# Antibody variants against a DUF7674 family protein

The target is a DUF7674 family protein from Edaphocola: MIHKNEAAIAIIDIMPEAEQDIQTALNKGAFAVVQLFTQKIKQLVADERLAMAEQAMKIMDKIYGQGDHLLKLAVEHTFIFSLRSIAARTKNPCFWGCVPMGLYTAYIHQIYRSNI

The starting antibody Fv, with heavy and light chains each numbered sequentially: VH: EVQLQQSGPELVQPGASVKISCKTSGYTSTSNLMHWVKQSHGKSLEWIGGIEPESGHTSYKQSFKDKATLTVDKSSSTAYMELNSLTSEDSAVYYCATDDFEYWGQGTLVTVSA VL: DILLTQSPAILSVSPGERVSFSCRASQSIIFFLHWFQQRINGSPRLLIEYATSLASGIPSRFSGSGSGTDFTLTINSVESEDIADYYCQQSGTTQLTFGSGTKLEIK

A model of the two together, with the target as the first chain:
């Protein structure tokens, strides 16, 4: 099981330039950390850096699958909730193939819950 | 306001076990890790381990894996630490603390008499 | 395990003086370093989190700095209520560790 500090370390490891932003987000809590990471992924997709976006989404999937209760909620309410708008930032049809299965499954469940 | 209330001091014999409680009030999050910390007479703080109340998942400092057992009763918002096979080296004040260490219990003195 | 070395072991100062506490980690912990105050007969009290962030309710005379392996806690004008032991603690690994402490005394 991982907590907000381990999630932050994993993000800094793949995105060293985000270190100060992550430091600031940690003071606000797990939601702020995951929201920041979501914005970074959205920017990578908008910049057509899909290889890096895929690597970042694999880290997000680890945070979701192995995270504590607050981390799971944070991923659901920030990244998964925003996944359609993130996909809209690229014309590349392969984007959805880059989304890890755990995150994609949670996205589909979220859509079905809202239609009921 | 968050308060952590620990059980009272314990005087025990070598080889016995002791179970310390830590009751949380005013705290509404169920995903916070509860930490346990040892402070031996006169000095250092040592992290013992932590438990997530929602899942019951535990992590331990390697040196405490065979000494301490962490549990939680979600219905009463109470965390427990059991120390087994007590020796004089286990005489200390033991604290519980929230996962950000922002709130601490008042400490529980454990004295292992010869 | 990450060793946190605090120096000096004892600081002795007059009221109003500026003091600094040193904490050095045996390997980089980025900014995952926190500072605690413990008054006699009291529980530890969080002062600084993530190297530089002042905890809720802590007076602005306290500040933290540093990153990587070298960290500093500073009190810019010591008050009598600041007589305490001060500890650093790291969360850069899952095996949390505390420093050995620095005692602050008033002359």
């Amino acid at each position: 099981m991982i907590h907000k500090n381990e999630a932050a370390i994993a993000i800094i490891d793949i995105m060293p330039e985000a270190e100060q932003d992550i430091q600031t987000a940690l003071n606000k809590g797990a939601f702020a950390v995951v929201q920041l990471f979501t914005q970074k992924i959205k920017q990578l997709v908008a910049d057509e850096r899909l290889a890096m976006a895929e690597q970042a989404m694999k880290i997000m999937d680890k945070i979701y699958g192995q995270g504590d209760h607050l981390l799971k909620l944070a991923v659901e309410h920030t990244f998964i909730f925003s996944l359609r708008s993130i996909a809209a930032r690229t014309k590349n049809p392969c984007f959805w193939g880059c989304v890890p299965m755990g995150l994609y499954t949670a996205y589909i469940h979220q859509i079905y819950r809202s239609n009921i | 306001e968050v308060q952590l209330q620990q059980s009272g001091p314990e005087l025990v014999q070598p080889g016995a076990s002791v179970k310390i409680s830590c009751k949380t009030s005013g705290y509404t999050s169920t995903s916070n890790l509860m930490h346990w910390v040892k402070q031996s007479h006169g000095k250092s703080l040592e992290w013992i381990g932590g438990i997530e109340p929602e899942s019951g998942h535990t992590s331990y400092k390697q040196s405490f894996k065979d000494k301490a057992t962490l549990t939680v009763d979600k219905s009463s918002s109470t965390a427990y630490m059991e120390l087994n096979s007590l020796t004089s080296e286990d005489s200390a004040v033991y604290y519980c603390a929230t996962d950000d260490f922002e709130y601490w219990g008042q400490g529980t003195l454990v004295t292992v008499s010869a | 395990d990450i060793l946190l070395t605090q120096s000096p072991a004892i600081l002795s100062v007059s009221p109003g003086e500026r003091v600094s506490f040193s904490c050095r980690a045996s390997q980089s912990i980025i900014f995952f370093l926190h500072w605690f105050q413990q008054r006699i007969n009291g529980s530890p009290r969080l002062l600084i989190e993530y190297a530089t962030s002042l905890a809720s309710g802590i007076p602005s005379r306290f500040s933290g700095s540093g990153s990587g392996t070298d960290f500093t806690l500073t009190i810019n004008s010591v008050e009598s209520e600041d007589i305490a032991d001060y500890y650093c603690q790291q969360s850069g690994t899952t095996q949390l560790t505390f420093g050995s402490g620095t005692k602050l005394e008033i002359k």

Every structure and outcome here reflects a computational prediction rather than a laboratory measurement.

## Light CDR-L1 and heavy CDR-H1

Problem: What does light F31→P do in CDR-L1?

Solution: It is predicted to diminish binding sharply. Light F31 lies against target I12, E19, I22, Q23 and L26, whereas the variant has no reliable placement. Proline probably cannot cover this helical surface, and it constrains the backbone.

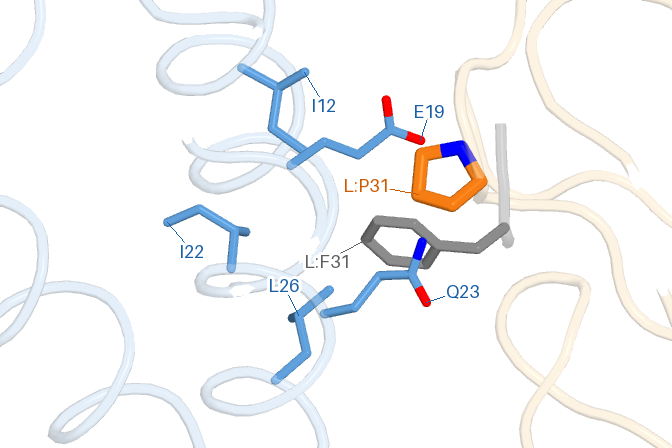
Light F31→P near target I12, E19, I22, Q23 and L26, with the old side chain gray, the new orange and target residues blue. Throughout, dashed lines are the polar contacts of just the one model drawn; the text follows the consensus of the predictions, so the two can differ.

Problem: How does neighboring light F32→W fare?

Solution: It underperforms badly in silico. The phenylalanine touches target N5, I9 and L26; with tryptophan, the docking becomes uncertain. The larger ring may not fit.

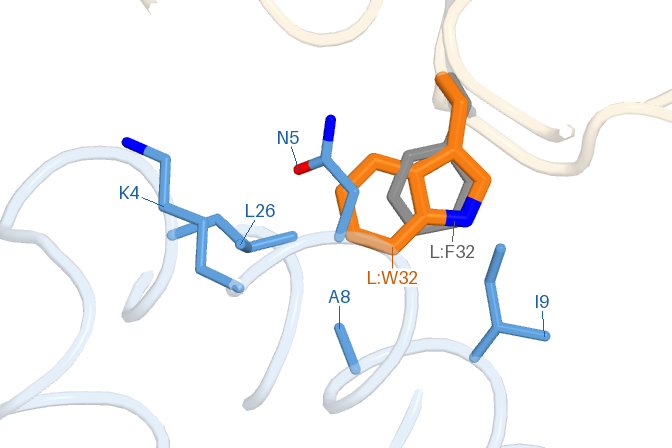
Light F32→W, overlaid on the earlier pose, near target N5, I9 and L26.

Problem: What follows from heavy S31→D in CDR-H1?

Solution: Predicted binding is essentially unchanged, so the starting design remains the incumbent, the best so far. Serine touches target L70 while aspartate finds no consistent partner, suggesting that this contact contributes little.

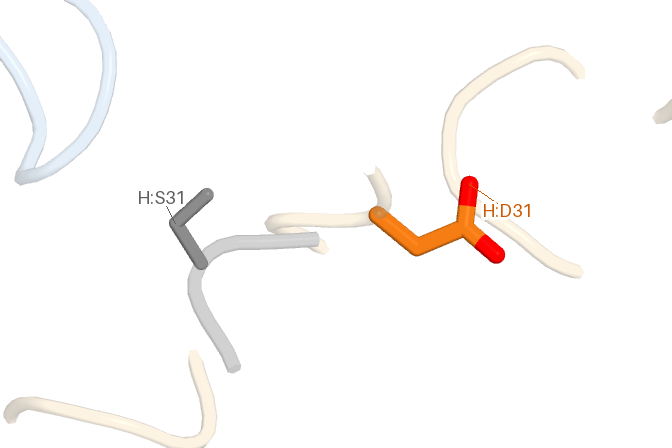
Heavy S31→D, with the old binder overlaid on the new pose and no target residue close enough to draw.

## The light loops and heavy CDR-H2

Problem: How does light F31→L/Y50→N compare?

Solution: The pair falls far behind in silico. In CDR-L2, light Y50 hydrogen-bonds to target N5, makes a backbone hydrogen bond with Q23 and touches L26. With both rings replaced by smaller groups, no dependable pose emerges, though neither substitution can be singled out.

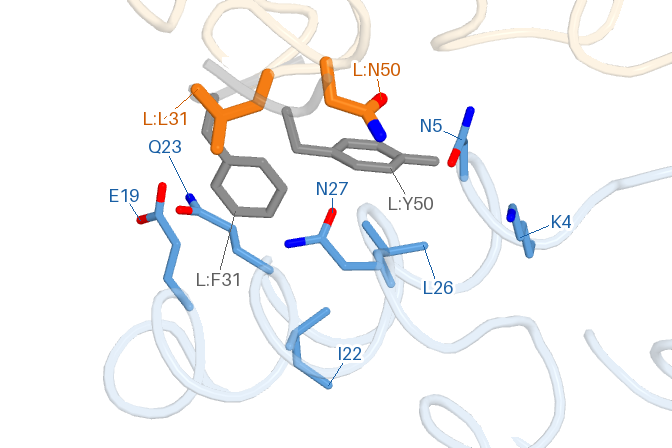
Light F31→L/Y50→N near target N5, E19, I22, Q23 and L26.

Problem: What about light F31→T alone?

Solution: A steep drop in binding is predicted. The complex is again poorly defined, probably because small, polar threonine cannot span the surface from target I12 to L26 as phenylalanine does.

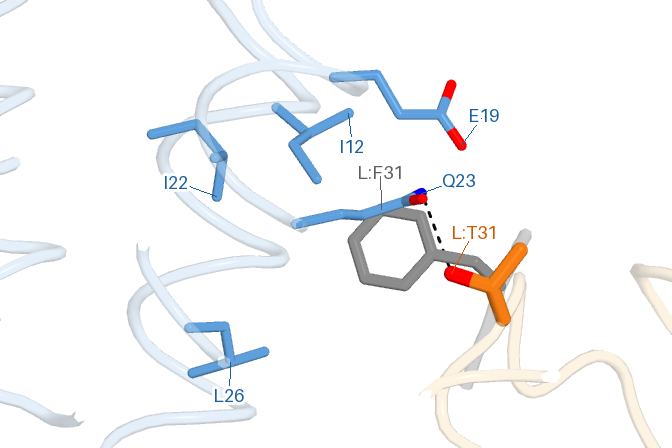
Light F31→T near target I12, E19, I22, Q23 and L26.

Problem: What comes of heavy E52→Y with light S91→T?

Solution: This variant heavily underperforms in silico. Heavy E52, in CDR-H2, touches target M1 and D68 and hydrogen-bonds to the H69 backbone; light S91, in CDR-L3, hydrogen-bonds to target N5. The variant has no trustworthy pose, and added bulk at either site could be responsible.

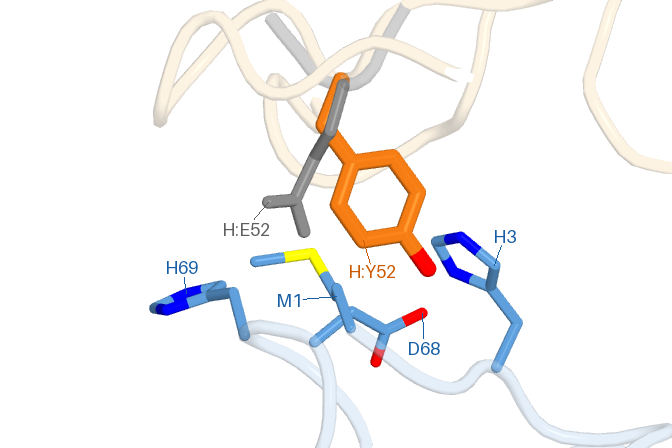
Heavy E52→Y, overlaid on the earlier pose, near target M1, D68 and H69.

Problem: How does light F32→M/A51→H perform?

Solution: It is predicted to diminish binding greatly. Methionine still reaches target N5, I9 and L26, and histidine turns a glancing contact with Q23 into a hydrogen bond. However, light I30 loses target E19 and light F31 loses I22. The pair may disturb how CDR-L1 sits.

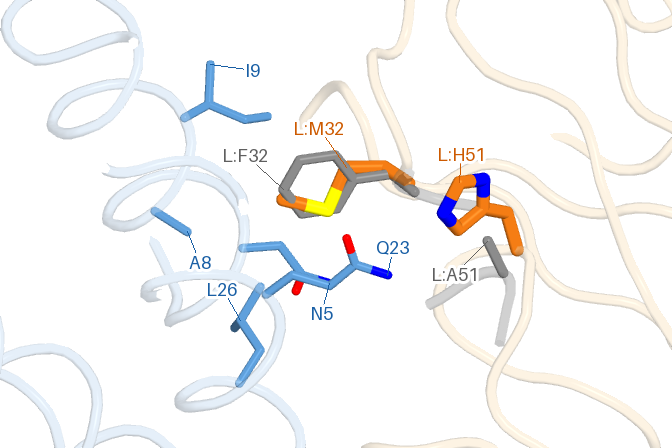
Light F32→M/A51→H near target N5, I9, Q23 and L26.

Problem: What is the effect of heavy E54→Y in CDR-H2?

Solution: It is predicted to boost binding and becomes the incumbent. Glutamate has no lasting partner, whereas tyrosine rests against target H69, plausibly because its ring offers histidine a broad surface. Elsewhere, light I30 gains contact with target I12.

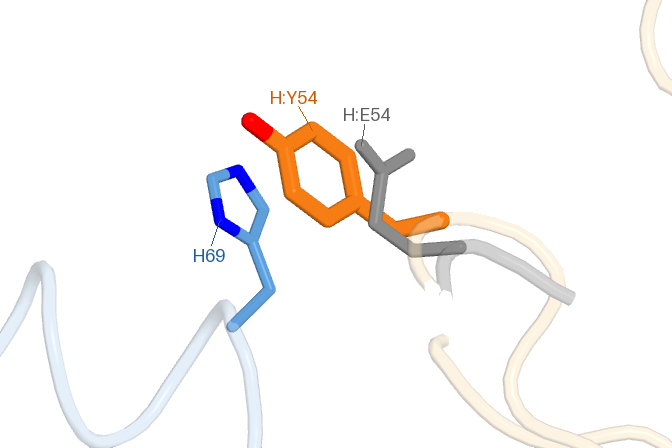
Heavy E54→Y beside target H69.

## Light positions 30 and 32 and their partners

Problem: Where does light I30→V/Y50→F stand?

Solution: It underperforms the incumbent by a wide margin in silico. The shorter valine keeps target E19 but loses I12. Phenylalanine retains the Q23 and L26 contacts but, lacking a hydroxyl, gives up the hydrogen bond to N5. Either loss could matter.

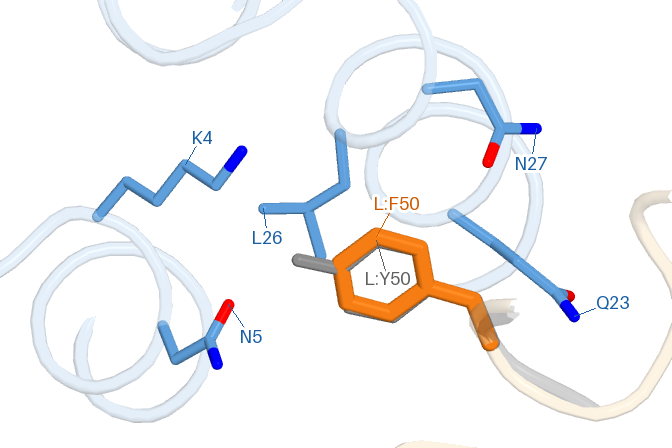
Light Y50→F near target N5, Q23 and L26.

Problem: What does light I30→R/Q95→S bring?

Solution: It outperforms the incumbent in silico, and both substitutions carry forward. Arginine gives up target E19 but keeps I12 and forms a salt bridge with D13, suiting its long stem and positive tip. Light position 95, in CDR-L3, has no stable contact before or after. The bridge is the likelier explanation, although this variant cannot separate the substitutions.

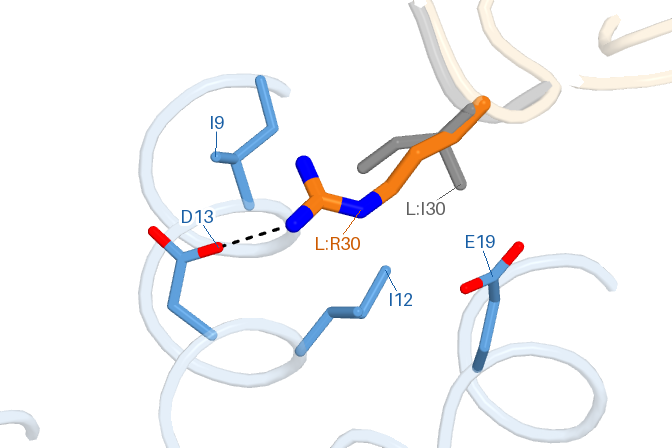
Light I30→R near target I12, D13 and E19.

Problem: How does light F32→H affect this design?

Solution: Predicted binding falls steeply. In the incumbent, light F32 meets target N5, A8, I9 and L26; with histidine, the pose is unresolved. A polar ring probably suits this largely hydrophobic patch poorly.

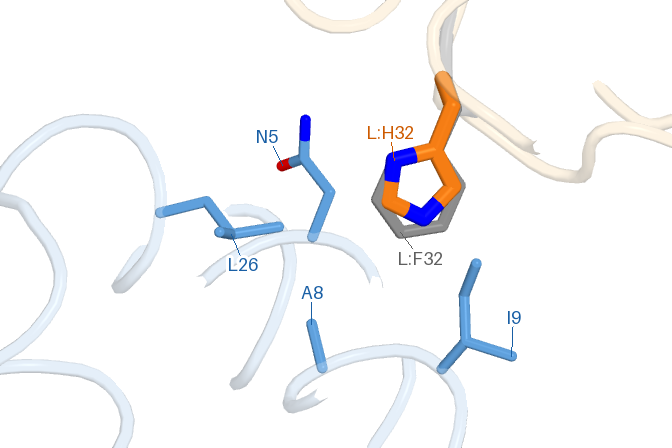
Light F32→H, overlaid on the earlier pose, near target N5, A8, I9 and L26.

Problem: And light F32→L?

Solution: Leucine underperforms in silico, though less severely. It keeps target N5 and I9 but loses A8 and L26, suggesting that the site needs phenylalanine's shape as well as its hydrophobicity.

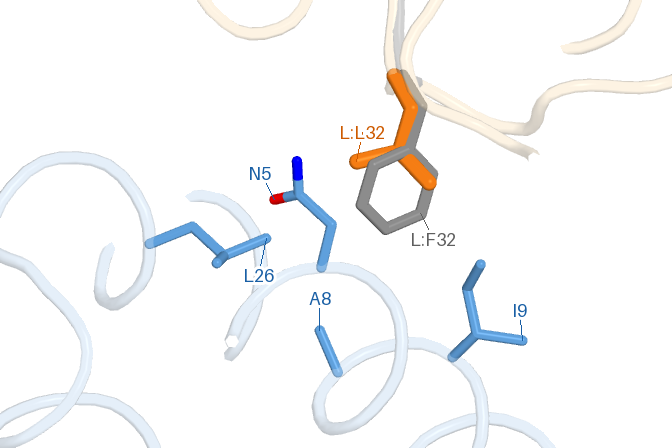
Light F32→L near target N5, A8, I9 and L26.

## The heavy loops and light CDR-L1

Problem: What does the charge reversal heavy E52→R do?

Solution: It is predicted to diminish binding. Arginine replaces a like-charge pairing with a salt bridge to target D68 and keeps M1, but loses H69 and the hydrogen bond to its backbone. Heavy D99 gains a hydrogen bond to target H3, while heavy L33 loses H3 and light S53 loses its hydrogen bond to target N27. These losses apparently outweigh the gains.

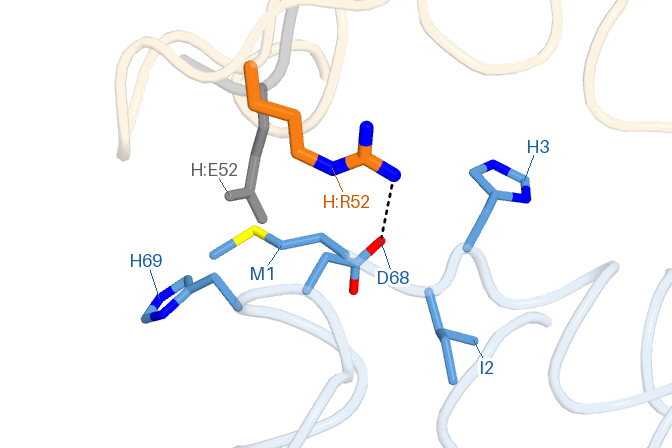
Heavy E52→R near target M1, H3, D68 and H69.

Problem: How does heavy S31→K with light E49→G fare?

Solution: The pair roughly ties in silico and is not kept. Lysine loses serine's faint contact with target L70, while light framework position 49 only grazes target N27 either way. Light Y50 gains contact with N27, to no evident benefit.

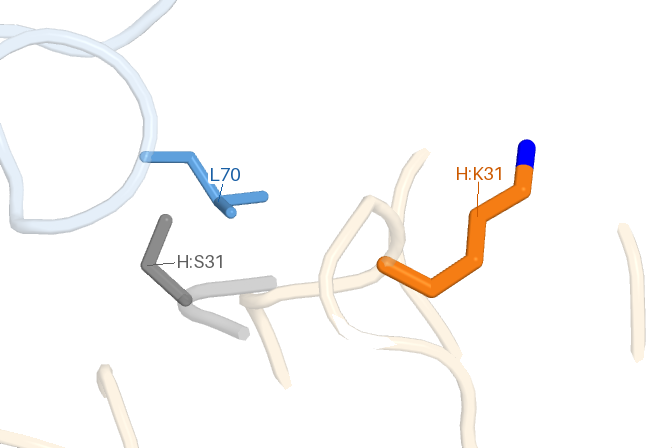
Heavy S31→K near target L70, with the old binder overlaid on the new pose.

Problem: What does heavy S31→D do in the current incumbent?

Solution: Predicted binding holds steady, and serine stays. Aspartate now touches and hydrogen-bonds to target H69, in place of serine's slight contact with L70. The cost of shedding water may offset the new bond.

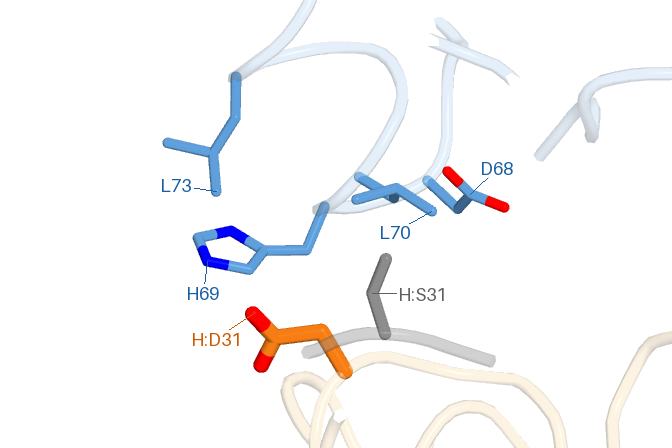
Heavy S31→D near target H69 and L70.

Problem: What results from heavy T30→S with light F31→P?

Solution: Together they are predicted to diminish binding drastically. In CDR-H1, threonine brushes target H69, L70 and L73, and serine only L70. Proline keeps just Q23 from phenylalanine's broad footprint, though light Y50 gains target N27. Proline's earlier showing alone makes it the likelier cause.

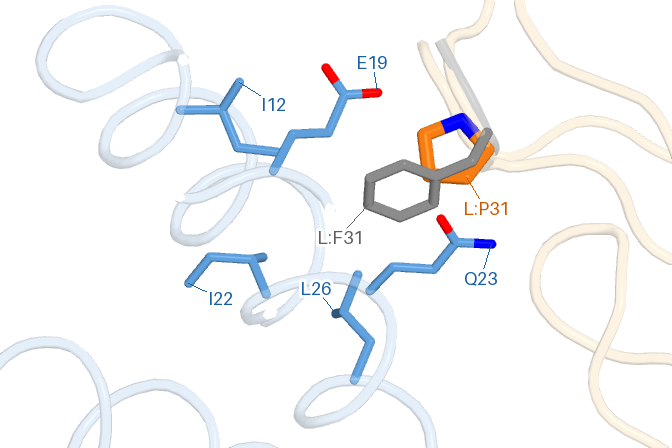
Light F31→P near target I12, E19, I22, Q23 and L26.

Problem: How does light R30→N compare?

Solution: It underperforms markedly in silico. Short, neutral asparagine hydrogen-bonds to target E19 but loses both I12 and the D13 salt bridge. Since light S95 is still present, this supports arginine's own importance.

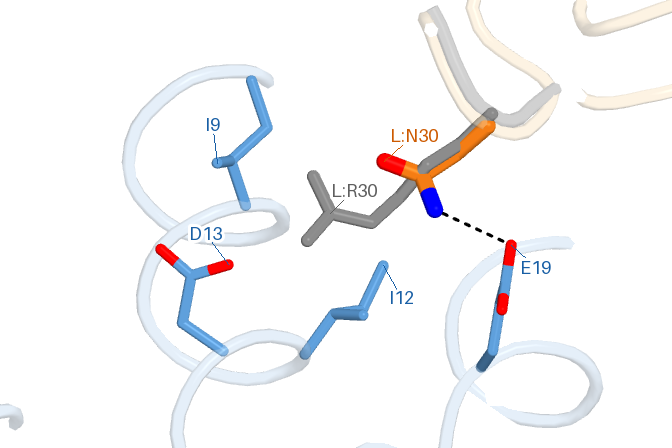
Light R30→N near target I12, D13 and E19.

## The whole interface

The best design carries heavy E54→Y and light I30→R/Q95→S. It far outperforms the start in silico, with a confidently predicted interface.

Its sequence: VH: EVQLQQSGPELVQPGASVKISCKTSGYTSTSNLMHWVKQSHGKSLEWIGGIEPYSGHTSYKQSFKDKATLTVDKSSSTAYMELNSLTSEDSAVYYCATDDFEYWGQGTLVTVSA VL: DILLTQSPAILSVSPGERVSFSCRASQSIRFFLHWFQQRINGSPRLLIEYATSLASGIPSRFSGSGSGTDFTLTINSVESEDIADYYCQQSGTTSLTFGSGTKLEIK

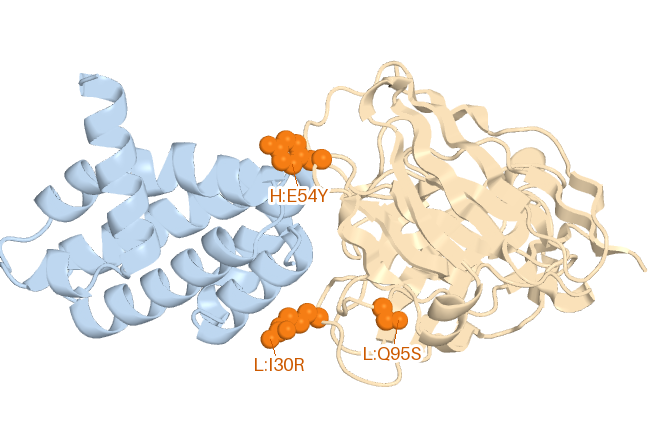
The final complex, with the target pale blue, the binder pale orange and side chains that differ from the start as orange spheres.

Against the target's helices, the predictions favor phenylalanine at light 31, spanning target I12 to L26, and at light 32, covering N5, A8, I9 and L26. Light 30 is best served by a long, positive side chain reaching target I12 and D13. Light Y50 and S91 offer hydroxyls to target N5 and look worth keeping, though each changes only alongside another substitution.

On the heavy chain, the predictions favor tyrosine at 54 against target H69, and glutamate at 52 despite nearby D68. Heavy D100 also forms a salt bridge with target K4, while heavy 31 appears tolerant of either charge.

They disfavor shrinking light 31, making light 32 larger, smaller or more polar, and trading established contacts for a lone new salt bridge or hydrogen bond.